# Nanobody variants against a bacterial Acb2/Tad1 hairpin domain-containing protein

Target, the Acb2/Tad1 hairpin domain-containing protein: MSKLSAEQEADLDHAYGYHAPSPDQIERYAAINAAAKNFERVVLEQCPSSADRSAAQRQIRDARMTANRSIALHK

Starting nanobody binder, numbered sequentially along its chain: QWQLVESGGGLVQAGGSLRLSCTASGFTYIIDLMGWYRQTAGNEREWVAFIYKDGTIYYADSVKGRFTISRDNAKNTVYLQMNSLKPEDTAVYYCATVDVSREFLISWGQGTPVTVSS

All structures here are predicted, and the binding outcomes are computed from them rather than measured.

1. Could Y58->F/E103->M in the binder weaken its interaction with the target? Prediction: Unlikely; the pair should strengthen it, and this design becomes the incumbent. In CDR2, F58 rests on target P23 as the tyrosine did. In CDR3, M103 keeps the backbone hydrogen bonds to target R64 and N68, and its packing extends from target M65 to N68 and R69. Binder D32 stops packing against target Y18. Methionine's broader fit may explain the gain, but the two mutations are not tested separately.

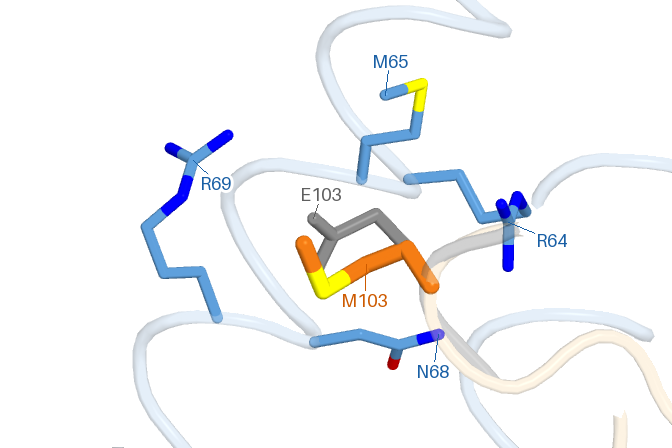
E103->M beside target R64, M65, N68 and R69, with the old side chain gray, the new one orange and target residues blue. Each close-up shows one of several predicted models, with close polar atoms joined by dashes; the text goes by what most predictions agree on, which may be fewer bonds.

2. Say we engineer F104->Y into the incumbent. Gain, loss, or no real change in binding? Prediction: Gain, and the mutation is carried forward. This CDR3 ring still lies against target P21, Y29 and A72, with its backbone bonded to target N33. The added hydroxyl forms a hydrogen bond to the backbone of target H19, probably anchoring the ring at no cost in packing.

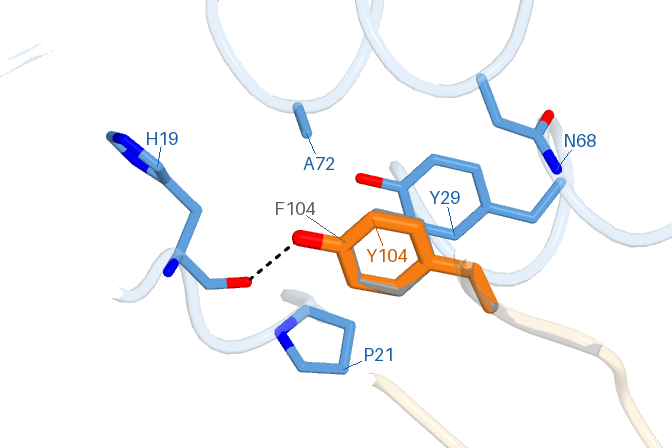
F104->Y among target H19, P21, Y29, N68 and A72.

3. Suppose someone swaps in R102->E/Y104->Q. Would that be an upgrade for binding? Prediction: No, a large downgrade. In the incumbent's CDR3, R102 bonds through its backbone to target R64, while Y104 sits against target P21, Y29 and A72. The mutant cannot be placed reliably on the target, so its contacts are unknown. Losing the ring and reversing the charge could both contribute.

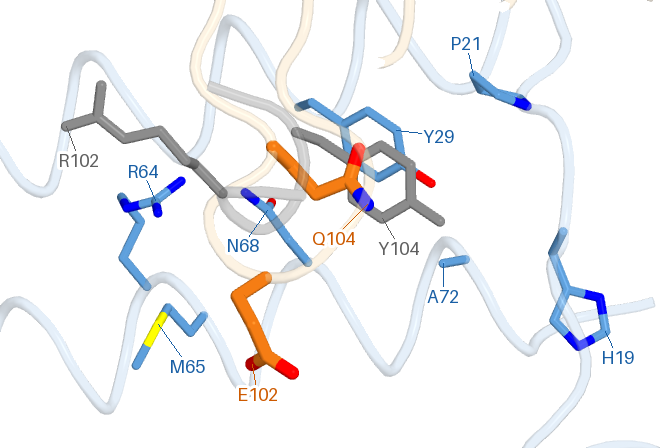
R102->E/Y104->Q with target H19, P21, Y29, R64 and A72.

4. Should we worry that L105->I might wreck binding? Prediction: No, it seems to leave binding alone, and the incumbent keeps L105. Both side chains lean on target R64 from CDR3, suggesting that this contact tolerates different branching in a nonpolar residue of the same size.

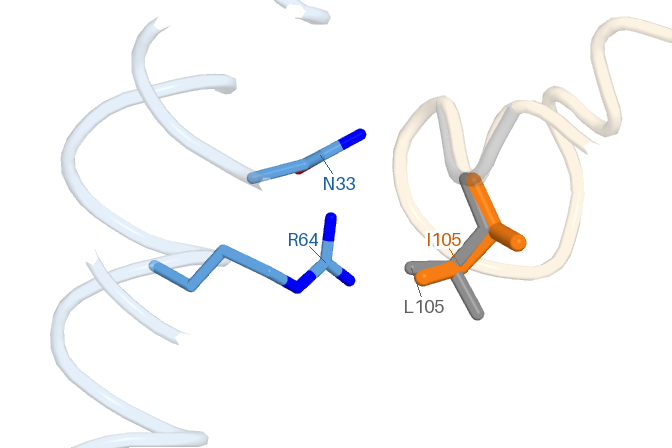
L105->I next to target N33 and R64.

5. Could M103->D weaken the interaction? Prediction: Yes, it likely does, so M103 stays. Aspartate preserves the backbone bonds to target R64 and N68 and the contact with target M65, but no longer packs against N68 or R69. A new contact between binder Y37 and target I26 does not compensate. The short, charged side chain probably covers this helix less well.

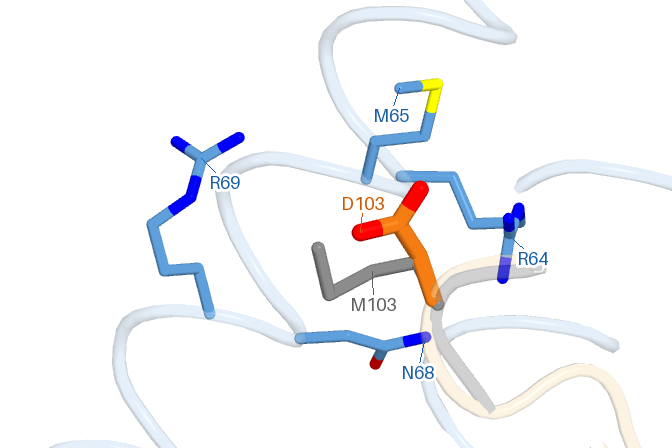
M103->D facing target R64, M65, N68 and R69.

6. Say we introduce D32->L/V100->R. Does binding gain, lose or hold steady? Prediction: A large loss, with no dependable bound arrangement. In the incumbent, D32 of CDR1 hydrogen-bonds to target Y18, and V100 of CDR3 touches target Y18 and P21. A leucine side chain cannot make that bond, and arginine brings bulk and charge to a compact nonpolar contact. Either or both may be responsible.

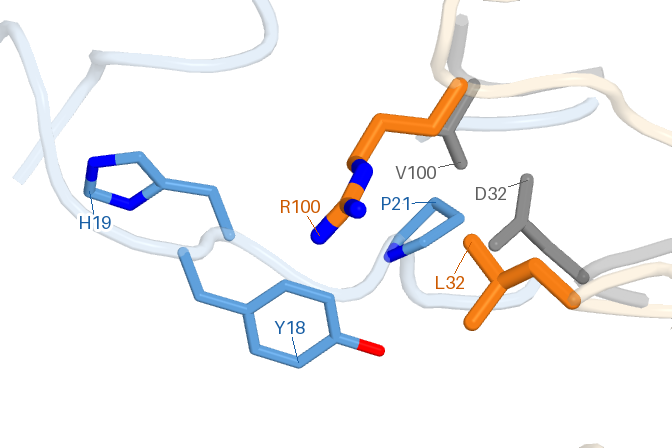
D32->L/V100->R near target Y18, H19 and P21.

7. Suppose Y104->N goes in by itself. Is that an upgrade? Prediction: No, a steep downgrade. Asparagine keeps the backbone bond to target N33 and both touches and hydrogen-bonds to target Y29. However, it gives up target H19, P21 and A72, and binder Y52 loses its contact with target A20. A new polar bond apparently cannot replace a ring that spans the target's loop and helices.

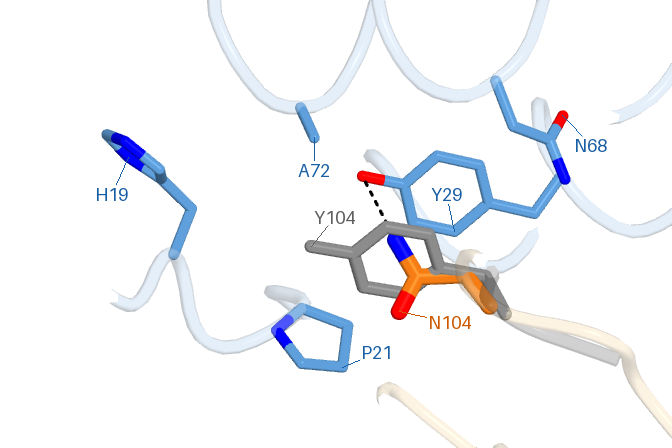
Y104->N among target H19, P21, Y29, N68 and A72.

8. Is there reason to fear that L105->N harms binding? Prediction: Yes, binding is expected to worsen. Leucine lies against target R64, whereas asparagine only grazes target R64 and N33. Since isoleucine is tolerated, the position seems to need nonpolar bulk, which can pack along an arginine's hydrocarbon stem.

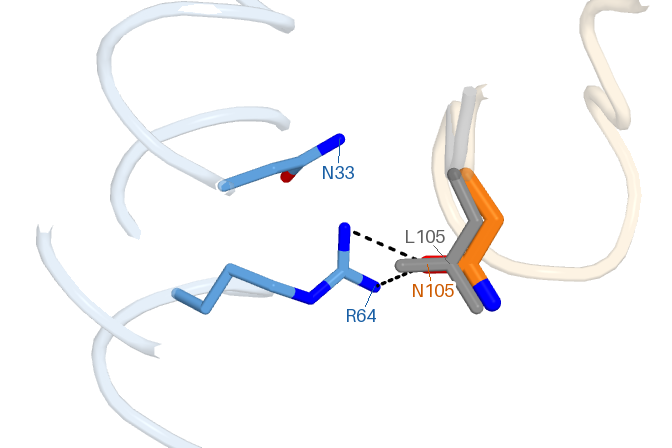
L105->N beside target N33 and R64.

9. Could F58->W loosen the hold on the target? Prediction: Unlikely; it should stay similar, and F58 remains. Either ring rests on target P23, and binder L33 picks up a contact with target P21. Proline stacks well with aromatic rings, but its small surface may offer nothing more to a larger one.

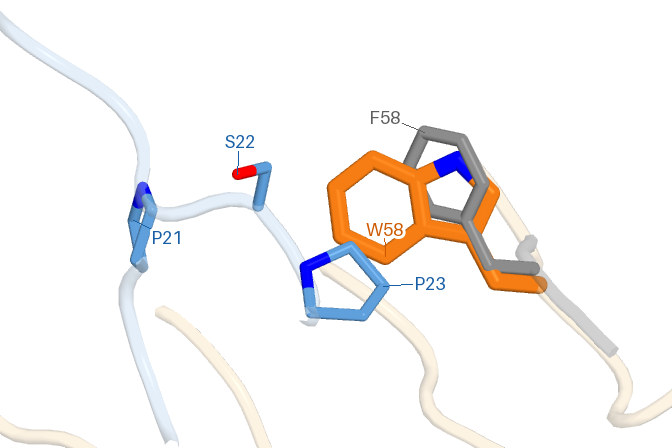
F58->W alongside target P21, S22 and P23.

10. Say we build in M103->Q. Gain, loss, or no real change? Prediction: Loss. Glutamine retains the backbone bonds and the contact with target M65, but loses the packing against target N68 and R69. It is uncharged and close to methionine in length, so methionine's advantage probably comes from its nonpolar character as well as its reach.

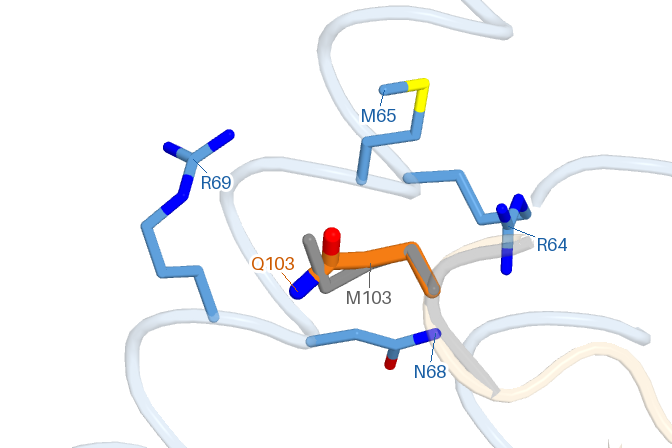
M103->Q with target R64, M65, N68 and R69.

11. Suppose someone substitutes V98->W. Would binding be upgraded? Prediction: No, it is sharply downgraded. V98 in CDR3 sits against target I26, and the tryptophan design yields no trustworthy complex. Crowding by the much larger side chain is a reasonable inference, though there are no new contacts to confirm it.

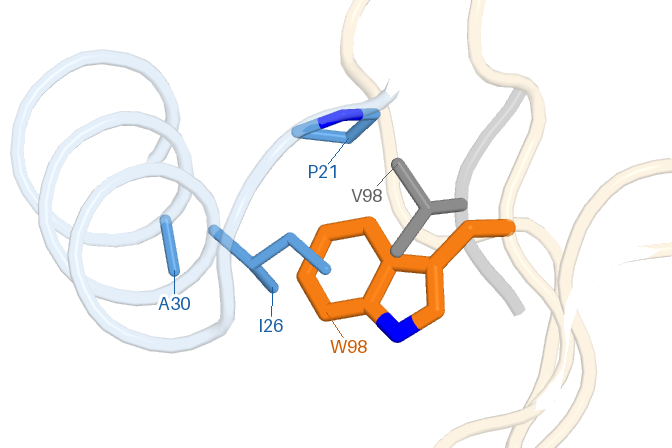
V98->W near target P21, I26 and A30.

12. Should we be concerned that F50->Y/Y104->N might spoil binding? Prediction: Yes, binding should worsen greatly. Y50 in CDR2 meets target P23 and I26 just as phenylalanine does, and binder L33 gains a contact with target P21. N104 again bonds to target Y29 while losing target H19, P21 and A72. Design 7 shows that this mutation alone suffices for a large predicted loss, leaving the effect of F50->Y unresolved.

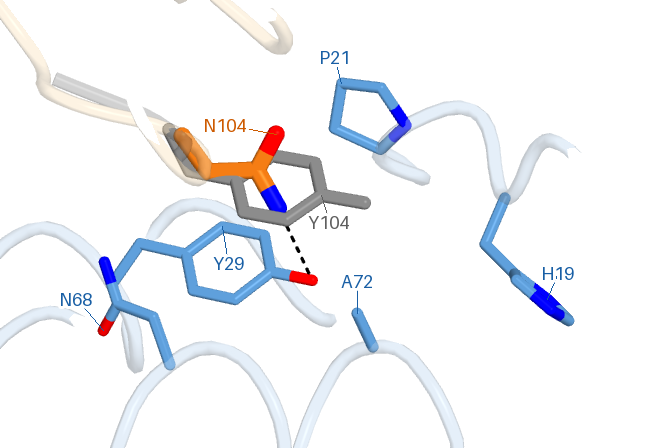
Y104->N with target H19, P21, Y29, N68 and A72.

13. Could L33->V weaken the interaction? Prediction: Unlikely; it should strengthen it greatly, and this design becomes the incumbent. The CDR1 side chain switches its contact from target I26 to P21, and binder framework residue W47 now reaches target E27. The smaller residue may let the surfaces settle together, although these modest contact changes do not fully explain so large a gain.

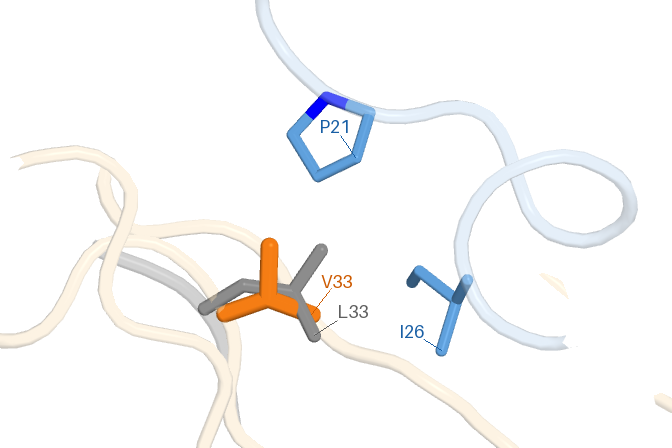
L33->V beside target P21 and I26.

14. Say we add I106->F. Is that a gain, a loss, or neither? Prediction: Loss. I106 in CDR3 lies on target Y29 and A30; phenylalanine instead touches target I26, A30 and N33 and makes a backbone bond to N33. Binder Y104 trades its backbone bond with target N33 for one with N68, and binder M103 stops packing against target N68. The bulkier ring seems to disturb its neighbours in the loop.

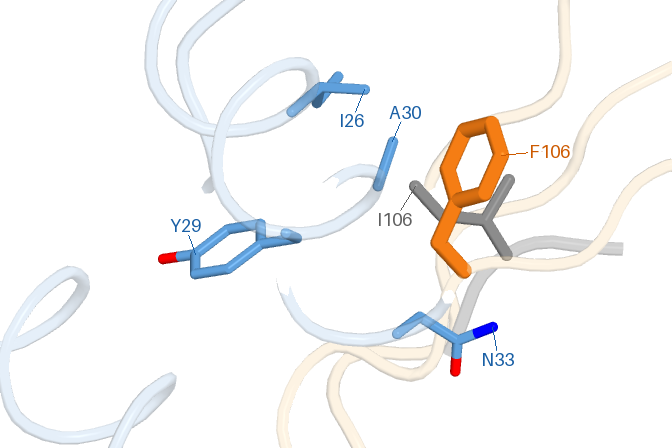
I106->F against target I26, Y29, A30 and N33.

15. Suppose we swap in M103->A/Y104->F. Would that be an upgrade? Prediction: No, a downgrade. The backbone bonds survive, but A103 no longer packs against target N68 or R69, and F104 lacks the hydroxyl that bonds to target H19. Earlier designs suggest that both losses matter, though their shares cannot be separated here.

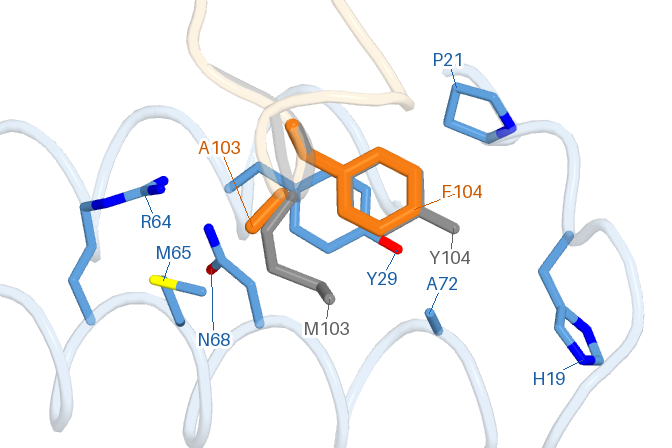
M103->A/Y104->F with target H19, P21, Y29, M65, N68 and R69.

16. Need we worry that M103->G might damage binding? Prediction: Yes, binding is expected to decline. Glycine still makes the backbone bonds to target R64 and N68, but has no side chain to lay against target M65, N68 and R69. The lost packing is the likely cause, perhaps along with added loop flexibility.

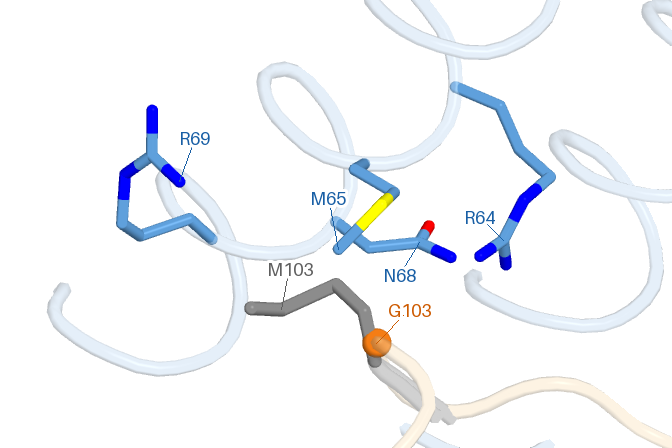
M103->G opposite target R64, M65, N68 and R69.

17. Could V98->W weaken the interaction now that the binder carries V33? Prediction: Yes, probably severely, so the incumbent stands. Valine contacts target I26, while the tryptophan design again has no reliable placement. If crowding is the cause, shrinking binder residue 33 does not relieve it.

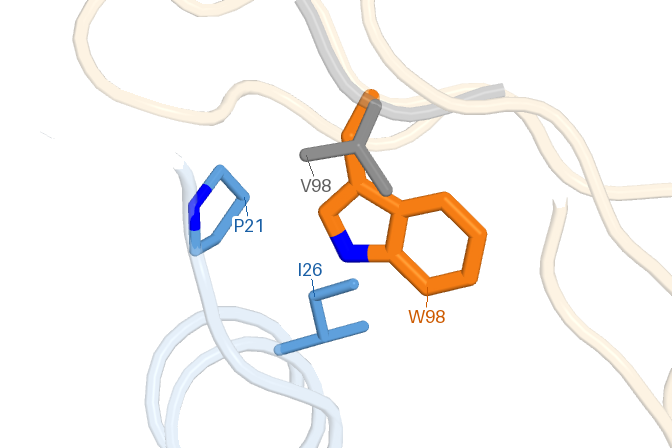
V98->W beside target P21 and I26.

The best design overall is design 13, which carries L33->V/Y58->F/E103->M/F104->Y. Its interface is modelled with confidence, and it is predicted to bind far better than the start.

Its sequence: QWQLVESGGGLVQAGGSLRLSCTASGFTYIIDVMGWYRQTAGNEREWVAFIYKDGTIFYADSVKGRFTISRDNAKNTVYLQMNSLKPEDTAVYYCATVDVSRMYLISWGQGTPVTVSS

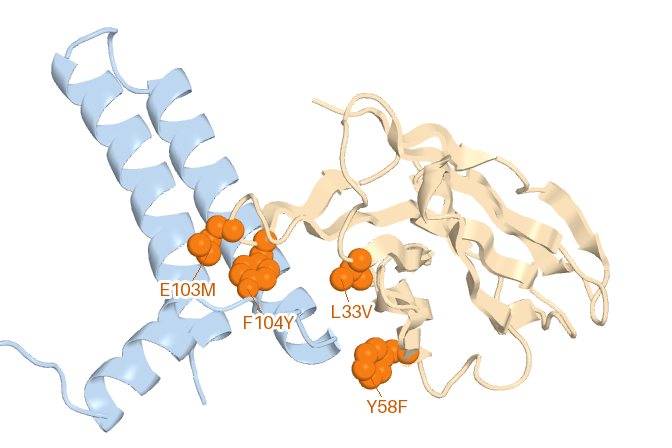
The whole final complex, with the target pale blue, the binder pale orange and the side chains that differ from the start as orange spheres.

The predictions favor a binder whose CDR3 combines backbone hydrogen bonds to target N33, R64 and N68 with well-fitted side chains. Binder position 104 does best with tyrosine, whose ring meets target P21, Y29 and A72 while its hydroxyl reaches the H19 backbone. Binder position 103 favors methionine, lying along target M65, N68 and R69. Leucine or isoleucine serves at 105, isoleucine is preferred to phenylalanine at 106, and valine to tryptophan at 98.

Around target P21, P23 and I26, the predictions favor a small nonpolar valine at binder position 33, and either phenylalanine or tryptophan at 58. The best design also retains aromatic W47, F50 and Y52 there, with binder D32 and V100 against target Y18, although their individual contributions are untested. The changes to avoid, by these predictions, are polar or tiny residues at 103, loss of the ring at 104, asparagine at 105, bulky aromatics at 98 or 106, and the D32->L/V100->R pair.